The target is a cyclic nucleotide-binding domain-containing protein from an unclassified Chloroflexota bacterium, and the sequence here may be just one domain of it. The site is a face of strands and adjoining loops, where hydrophobic side chains sit among charged ones. The binder is a nanobody (VHH).

Target sequence: MNLNTYGDYARGVFFLLSGRARVESHTLAVYTVNQTVGITRGELVFHSGHVLRVFEQVDFVARLIRKYSYELIYGGETQWWYDSMPHPNVPELQSTHPHHKHVPPDIKHHRIPAPEMSFTRPNLPFLIEEVERLAR

Starting nanobody: QVQLQESGGGLVQAGGSLRLSCAASGSLFREMKMGWYRQAPGKQRELLASIKHDGSTNYADSVKDRFTISRDNAKNTVYLQINSLKPEDTAVYYCNSRINSRAFGDEEYWGQGTQVTVSS

This is the structural model for those sequences.
């Protein structure tokens, strides 16, 4: 896990992007908002036309991701998104609380468990691979 | 995050033409709905034309036969060809972009505007 320092985290994020043949370009910025909190924000553009929008906030003292949102857009339409907004009173989501994925139909309200998401492991490798599978 | 920069305005004689351009920054351009608006002094801003990510267009009835919107995704640019100009077309012309984002919220951006002045 590359959450020990801002420097380690930033190097890890940009290392994950190197050598990704299906990623055409990206606008990811990694920056601090104070001495203990970092943010990764921006987009990954895939050669297929898929765009993955990324937000994650990291606490370097606690060594974890505090919150995130990852949204896939294709053809001007959201395909799915993951977020960490708590829904403690929704029984169907408890197994991966607070991690969940919004999926069609009724994407705004249709939430499913997201066992692949983590506050302590990098999420971008899984997300990039998921988009790459869709883009085939 | 998205910045829009209009150009191509100016002074033109009635019956003339101009091509307005709007350059967009950022990686979301091809997913966005782009639009052109205008505002004359003392009037409300009005939608003239819009173009979706797939190239489909919509026009206000007042300009339908004289104006053409197009986009070039490779250049991150949207255009408005404005023909057969009349003095009543005198206004500041604004570029607009929109994307509906469920996770990040709906986003709308505006340029600074470009003046079009049509003399009789």
């Amino acid at each position: 896990m590359n959450l020990n320092t801002y420097g380690d985290y930033a190097r890890g994020v940009f290392f994950l992007l190197s050598g990704r043949a299906r990623v055409e370009s990206h606008t990811l910025a990694v920056y601090t908002v104070n001495q203990t909190v970092g943010i990764t924000r921006g987009e990954l553009v895939f050669h297929s036309g898929h765009v993955l929008r990324v937000f994650e906030q990291v606490d370097f003292v606690a060594r974890l991701i505090r919150k995130y949102s990852y949204e896939l857009i294709y053809g001007g339409e959201t395909q799915w998104w993951y977020d960490s907004m708590p829904h403690p009173n929704v029984p169907e989501l408890q197994s991966t609380h607070p991690h969940h994925k919004h999926v069609p139909p009724d994407i705004k309200h249709h939430r499913i468990p997201a066992p692949e998401m983590s506050f302590t492991r990098p999420n971008l490798p899984f997300l990039i691979e998921e988009v790459e599978r869709l883009a085939r | 995050q998205v910045q829009l920069q209009e150009s191509g305005g100016g002074l033109v004689q009635a019956g003339g033409s101009l091509r307005l351009s709007c350059a967009a920054s950022g990686s979301l351009f091809r997913e966005m709905k782009m639009g052109w608006y205008r505002q004359a002094p003392g009037k409300q801003r009005e939608l003239l034309a819009s173009i979706k990510h797939d190239g489909s267009t919509n026009y206000a009835d007042s300009v339908k036969d004289r104006f053409t919107i197009s986009r070039d995704n490779a250049k991150n640019t949207v255009y408005l060809q404005i023909n057969s100009l009349k003095p009543e077309d005198t206004a500041v012309y604004y570029c607009n972009s929109r994307i509906n984002s469920r996770a990040f919220g709906d986003e709308e951006y505006w340029g600074q505007g470009t003046q079009v002045t049509v003399s009789s």

Numbering is sequential along each chain, not by an antibody scheme. All structures, and all verdicts on whether a mutation helps, hurts or preserves binding, are computed rather than measured.

At the start, the binder's CDR1 reaches the target's Glu43, Val51 and Gly75–Gly76 loop, which CDR2 also touches. CDR3 lies across the target's Arg53, Glu71 and Trp81. Each trial is built on, and compared with, the best design so far, which I call the current lead.

## Trial 1

Against the target, the variant with p.Glu31Phe, p.His53Phe and p.Arg102Pro is predicted to perform better than the starting design.

In CDR1, Glu31 lies against the target's Val51 and Ile73 and hydrogen-bonds to the Gly75–Gly76 backbone. Phe31 covers Val45, Gly49 and Val51, a nonpolar patch that plausibly suits a ring better than a carboxylate. In CDR2, position 53 moves from the target's glycine loop to Ser48 and Gly49. In CDR3, Pro102 keeps the arginine's contact with target Thr78 and Trp81 but loses its backbone hydrogen bond to Glu71.

Elsewhere, binder Asn100 gains backbone hydrogen bonds to target Gly76 and Thr78, while Ser27 loses its bond to Glu43. The credit can't be divided, and all three mutations carry forward.

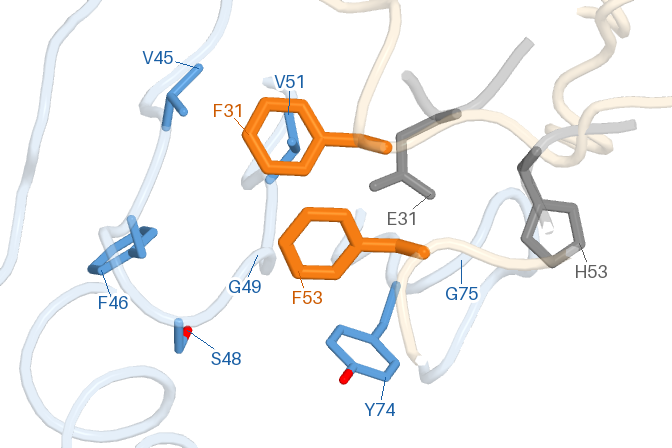
p.Glu31Phe and p.His53Phe near target Val45, Ser48, Gly49 and Val51, with old side chains gray, new ones orange and target residues blue. Only one of the repeated predictions is pictured each time, with dashes for its possible hydrogen bonds; some don't hold up in repeat predictions, and the text doesn't count them.

## Trial 2

Introduce p.Phe53Asn, p.Ile99Thr and p.Ser101Gly and what you get is a large decline in predicted binding.

The variant can't be placed reliably on the target, so only the old contacts offer clues. Phe53 rests on the target's Ser48 and Gly49, Ile99 meets Ile73, and Ser101 hydrogen-bonds to Glu71. Trimming all three probably costs both hydrophobic and polar contact. The current lead stays.

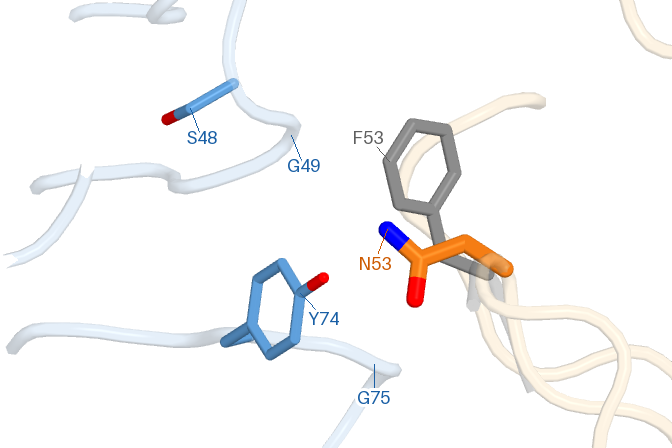
p.Phe53Asn beside target Ser48, Gly49, Tyr74 and Gly75.

## Trial 3

The set p.Phe31Leu, p.Arg98Phe, p.Ser101Asn and p.Ala103Met, when placed in the current lead, shifts predicted binding very unfavorably.

No dependable complex emerges. Leucine replaces the ring over target Val45 and Val51, while the CDR3 residue Arg98 only grazes Gly76 to begin with. Ser101 and Ala103 both sit against target Glu71, with Ala103 also touching Trp81, so their larger replacements may crowd the loop. None is kept.

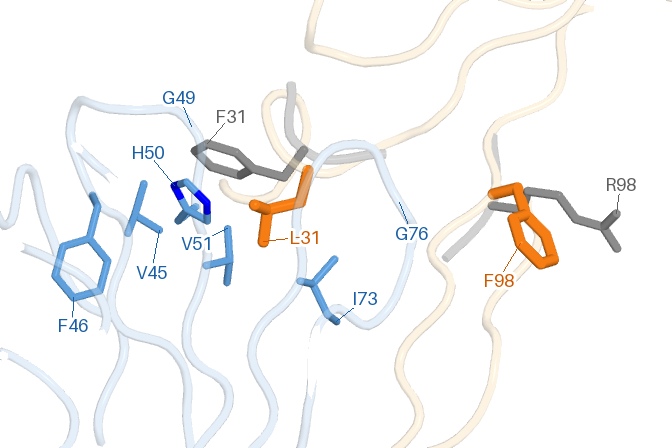
p.Phe31Leu and p.Arg98Phe, with the variant laid onto the earlier design's pose, near target Val45, Val51, Ile73 and Gly76.

## Trial 4

Following p.Phe31Val and p.Ser101Gly, predicted affinity falls far below that of the current lead.

The binding arrangement becomes uncertain. Valine may be too short to span the target's Val45, Gly49 and Val51, and glycine lacks the hydroxyl that bonds to Glu71. Either could matter, and both are dropped.

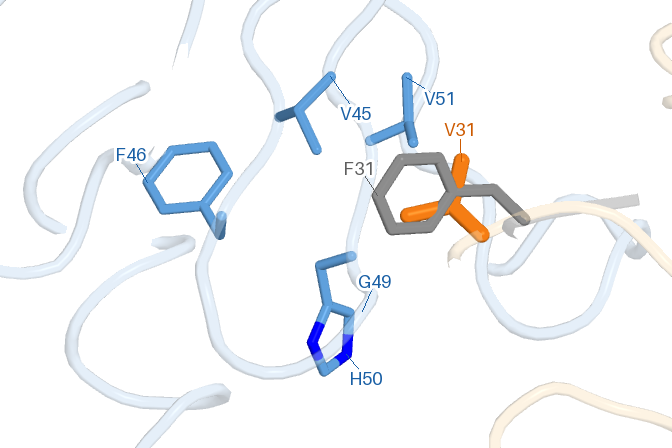
p.Phe31Val near target Val45, Phe46, Gly49 and Val51.

## Trial 5

The variant carrying p.Phe31Tyr, p.Phe53Asn, p.Ser56Thr and p.Pro102Arg is predicted to perform far worse than the current lead.

There is no trustworthy pose to inspect. Tyr31 would bring a hydroxyl to the target's valine patch, Asn53 removes the ring from Ser48 and Gly49, and Arg102 restores a flexible residue beside Trp81. Ser56, in CDR2, has no consistent target contact to lose. The current lead is unchanged.

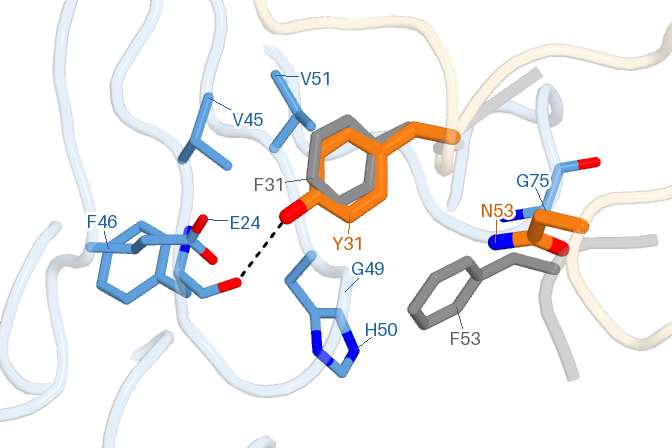
p.Phe31Tyr and p.Phe53Asn near target Val45, Gly49, Val51 and Gly75.

## Trial 6

Make p.Asn100Arg and p.Phe104Met in CDR3 and the prediction is a decline in binding.

Arg100 keeps the backbone hydrogen bonds to target Gly76 and Thr78 but loses asparagine's bond to Glu77. Phe104 spreads over the target's Arg53, Val54, Phe55, Ser69 and Glu71, whereas Met104 misses Phe55 and Glu71. Binder Ala103 also loses its backbone bond to Glu71, and Leu28 leaves Val51. CDR3 seems less firmly seated, and the pair is discarded.

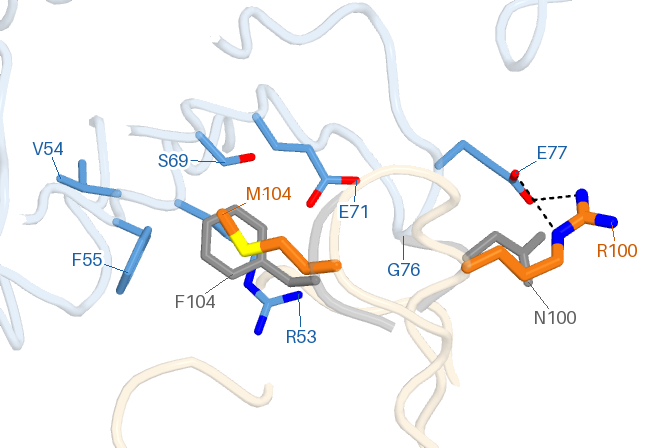
p.Phe104Met and p.Asn100Arg with target Arg53, Phe55, Glu71, Gly76 and Glu77.

## Trial 7

Placing p.Ile99Thr and p.Phe104Met in the current lead shifts modelled binding sharply for the worse.

The model can't settle on a complex. Threonine offers the target's Ile73 less hydrophobic surface, and the ring beside Arg53 and Phe55 goes at the same time. Both trials containing Thr99 fare badly, which hints that isoleucine matters without isolating it. Neither mutation is retained.

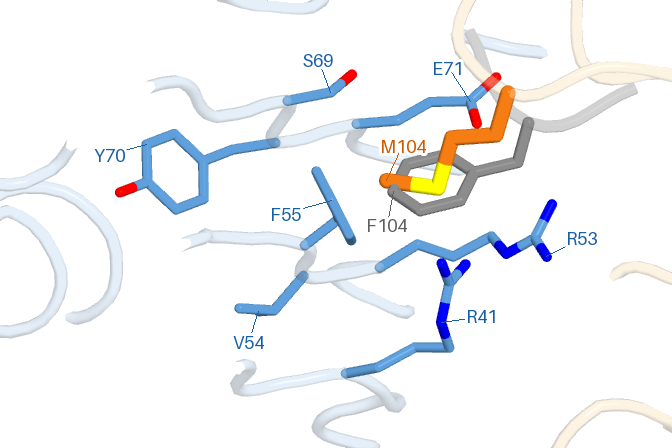
p.Phe104Met among target Arg53, Val54, Phe55, Ser69 and Glu71.

## Trial 8

With p.Ser27Gln, p.Pro102Glu and p.Ala103Gly, expected affinity decreases steeply relative to the current lead.

Where this variant would sit is unresolved. In CDR1, Ser27 only brushes the target's Thr27. The likelier trouble is in CDR3, where Pro102 and Ala103 both lean on target Trp81. Replacing them loosens the backbone and removes alanine's methyl group. The current lead stands.

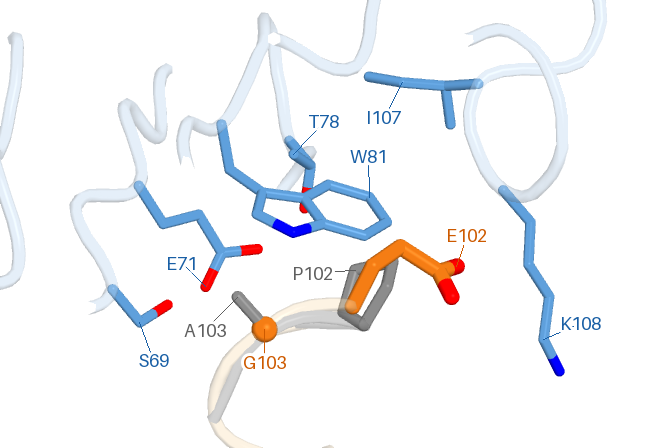
p.Pro102Glu and p.Ala103Gly near target Glu71, Thr78, Trp81 and Lys108.

## Trial 9

Against the target, the p.Pro102His and p.Phe104His variant is computed to do far worse than the current lead.

No credible placement is found. His102 replaces the compact proline against target Thr78 and Trp81. His104 keeps a ring, but a more polar one, which may be a poor match for Val54, Phe55 and the aliphatic stem of Arg53. Both are set aside.

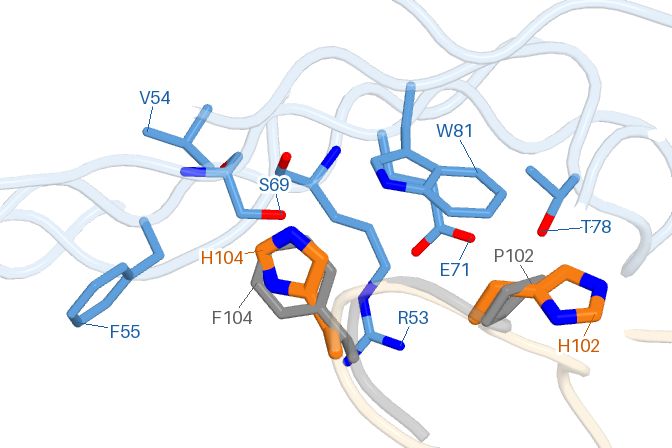
p.Phe104His and p.Pro102His with target Arg53, Phe55, Thr78 and Trp81.

## Trial 10

Introduce p.Phe31His, p.Asp54Met, p.Arg98Leu and p.Glu107Asp and you get weaker predicted binding.

His31 still touches the target's Val51 but gives up Val45, Gly49 and the backbone bond to Gly76. In CDR2, Met54 loses aspartate's contact with target Tyr74, and Leu98 makes no lasting contact. Asp107, in CDR3, preserves the salt bridge to target Arg53, but Ala103 loses its backbone bond to Glu71. These scattered losses plausibly add up, and nothing carries forward.

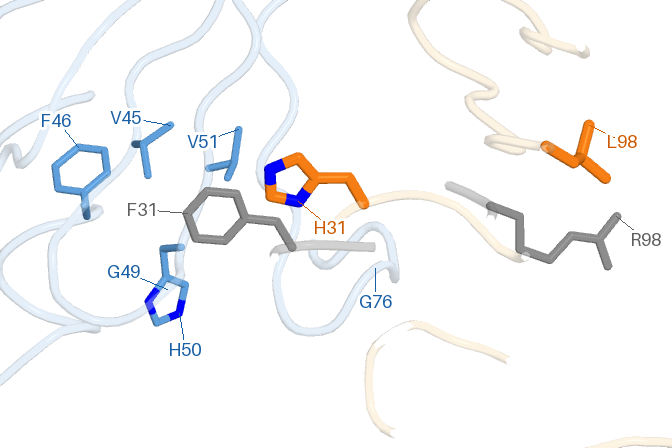
p.Phe31His and p.Arg98Leu near target Val45, Gly49, Val51 and Gly76.

## Trial 11

Putting p.Asn100Arg and p.Ser101Lys into the current lead moves predicted binding strongly in the unfavorable direction.

Asn100 and Ser101 hydrogen-bond to the target's Glu77 and Glu71, so positive replacements look attractive on paper. Yet the variant has no convincing pose. Long side chains may not fit this close to the surface, and target Arg53 could repel the lysine. The current lead remains.

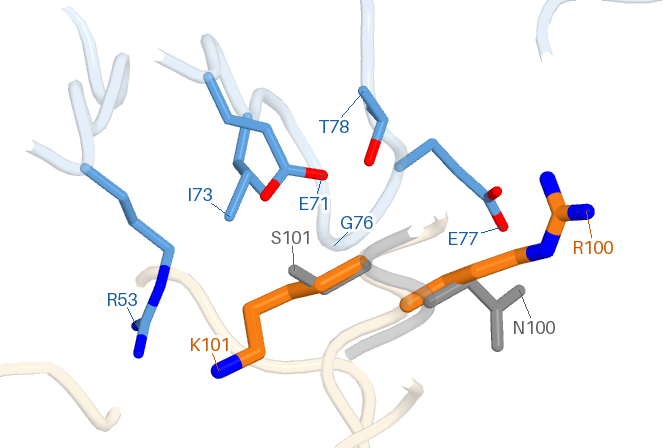
p.Ser101Lys and p.Asn100Arg with target Arg53, Glu71, Glu77 and Thr78.

## Trial 12

After p.Lys52Phe and p.Phe104Gln, computed affinity is far lower than the current lead's.

The complex is too uncertain to read. In CDR2, Lys52 lies against target Gly75, where a rigid ring might fit poorly. Gln104 would put a polar amide on the surface around target Val54 and Phe55, echoing the histidine in trial 9. Neither is adopted.

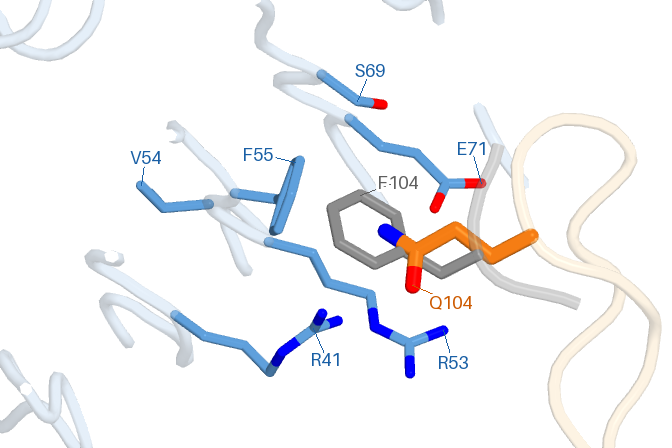
p.Phe104Gln near target Arg53, Val54, Phe55 and Glu71.

## Trial 13

The variant combining p.Leu28Arg, p.Phe53Tyr, p.Ser101Gly and p.Pro102Asp is predicted to outperform the current lead.

In CDR1, Leu28 simply rests against the target's Glu43 and Val51, while Arg28 forms a salt bridge with Glu43. Tyr53 gives up the Ser48 and Gly49 contacts, and Gly101 loses serine's bond to Glu71, only skimming the surface. Asp102 keeps proline's contact with target Trp81, reaches Lys108 and hydrogen-bonds to Thr78. Its backbone also bonds to Glu71 and Thr78. Binder Phe104 and Gly105 gain backbone bonds to Glu71 and Arg53, respectively.

There are costs: binder Asp54 leaves Tyr74, and Asp102 and Glu107 sit near the like charges of target Glu71 and Glu43. My inference is that the new salt bridge and backbone bonding outweigh them. Gly101 also appears in trials 2 and 4, so its value may depend on its companions. All four mutations enter the current lead.

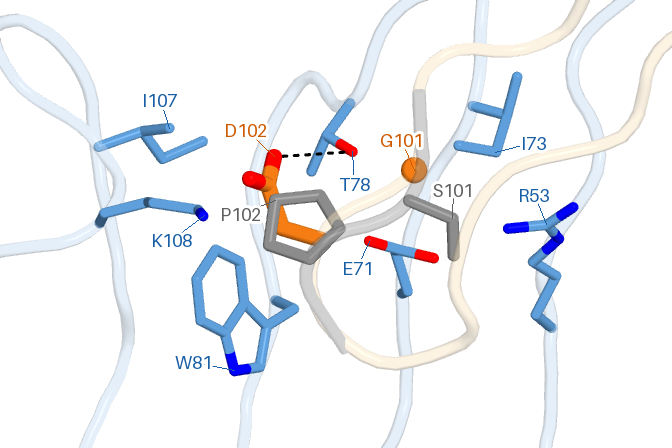
p.Pro102Asp and p.Ser101Gly with target Glu71, Thr78, Trp81 and Lys108.

## Trial 14

Add p.Phe31Ile and p.Phe104Met and the result is an improvement in predicted binding.

Ile31 keeps the target's Gly49 and Val51 but loses Val45 and the backbone bond to Gly76. Met104 retains Arg53, Ser69 and Glu71, backbone bond included, while releasing Val54 and Phe55.

Since both cover less, the gain may come from how the loops settle. Binder Arg30 gains a hydrogen bond to the target's Phe46 backbone, and Lys52 meets Gly75. Asp102 trades a hydrogen bond to Thr78 for close contact, and the like-charge approaches to Glu71 and Glu43 disappear. Met104 features in the declines of trials 6 and 7, so context seems to matter here too. Both mutations carry forward.

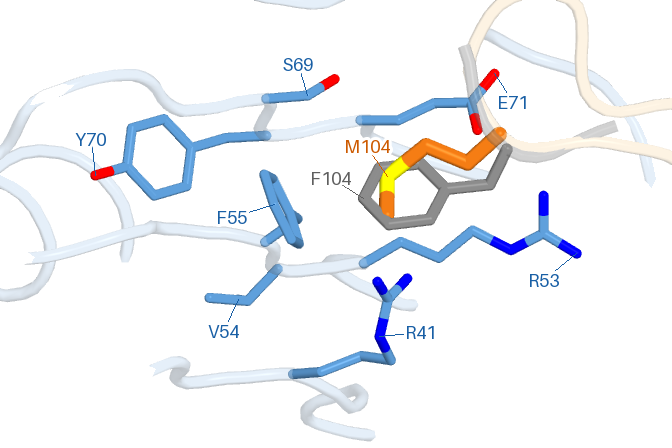
p.Phe104Met beside target Arg53, Phe55, Ser69 and Glu71.

## Trial 15

The pair p.Lys33His and p.Lys52Ala, placed in the current lead, gives a large unfavorable shift in modelled binding.

In CDR1, Lys33 forms a salt bridge with target Glu77. Shorter and mostly neutral, His33 instead bonds to the Gly75 backbone and touches Gly76. Ala52 hardly reaches Gly75, where lysine makes firm contact. Binder Asp102 gains a salt bridge to Lys108 and a bond to Thr78 but again nears Glu71, which Met104 stops resting on. Losing the Glu77 bridge is a plausible cause, though not an isolated one. The current lead is kept.

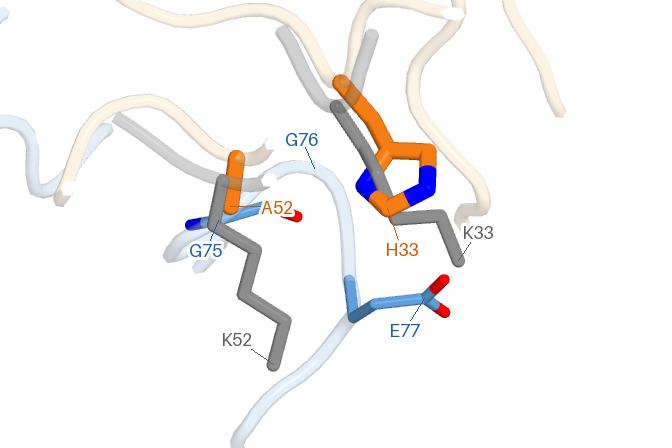
p.Lys33His and p.Lys52Ala by target Gly75, Gly76 and Glu77.

## Trial 16

Following p.Lys33His, p.Gly101Tyr and p.Asp102Phe, predicted affinity drops steeply from the current lead.

The variant gets no reliable placement. It again removes the lysine that pairs with target Glu77. It also puts large rings where Gly101 skims the surface and Asp102 nestles against target Thr78, Trp81, Ile107 and Lys108, possibly preventing the backbone from approaching. All three are rejected.

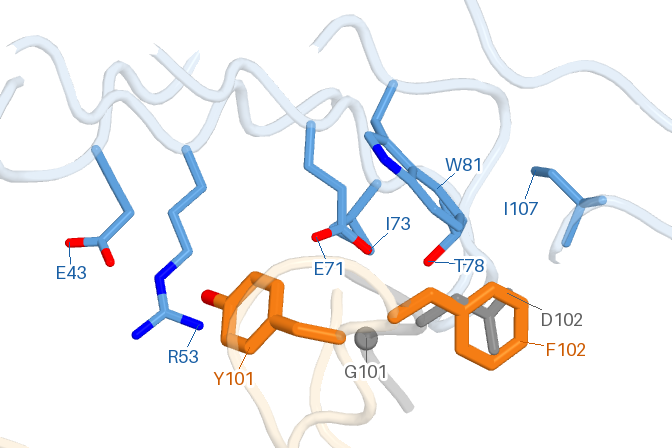
p.Asp102Phe and p.Gly101Tyr near target Arg53, Glu71, Thr78 and Trp81.

## The final design and what the target wants

The overall best is the trial 14 design, carrying p.Leu28Arg, p.Glu31Ile, p.His53Tyr, p.Ser101Gly, p.Arg102Asp and p.Phe104Met relative to the start. It is predicted to bind far better than the starting nanobody, with a confidently modelled interface.

Final nanobody: QVQLQESGGGLVQAGGSLRLSCAASGSRFRIMKMGWYRQAPGKQRELLASIKYDGSTNYADSVKDRFTISRDNAKNTVYLQINSLKPEDTAVYYCNSRINGDAMGDEEYWGQGTQVTVSS

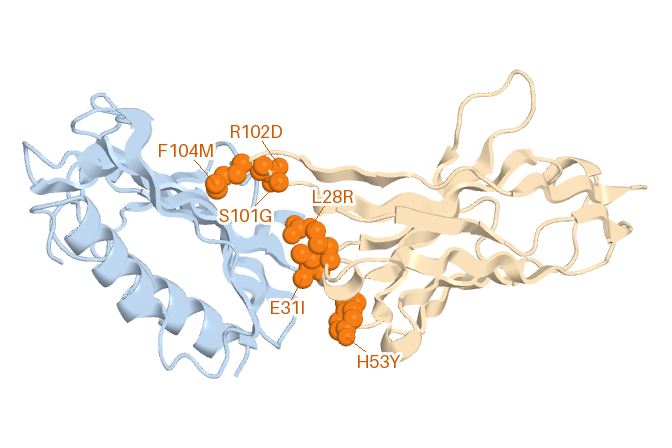
The whole final complex, target pale blue and binder pale orange, with side chains that differ from the start as orange spheres.

Every trial changes several residues, so preferences at single positions are inferences. The predictions favor a positively charged CDR1, with binder Arg28, Arg30 and Lys33 paired with target Glu43, Glu24 and Glu77. They also favor a hydrophobic residue at 31 over target Val51. Shape or context seems to count there, since Ile and Phe appear in improved designs while Leu and Val appear only in much poorer ones.

In CDR3, they favor a loop lying close enough for its backbone to hydrogen-bond with target Gly76, Thr78, Glu71 and Arg53. That goes with binder Ile99 against Ile73, Asn100, a small residue at 101, a compact Asp or Pro at 102 and Ala103 beside Trp81, and a hydrophobic Met or Phe at 104 against Arg53.

The predictions argue against bulky replacements at binder positions 100 to 103, polar side chains at 99 or 104, and giving up Lys33 or Lys52 beside the target's Gly75–Glu77 stretch.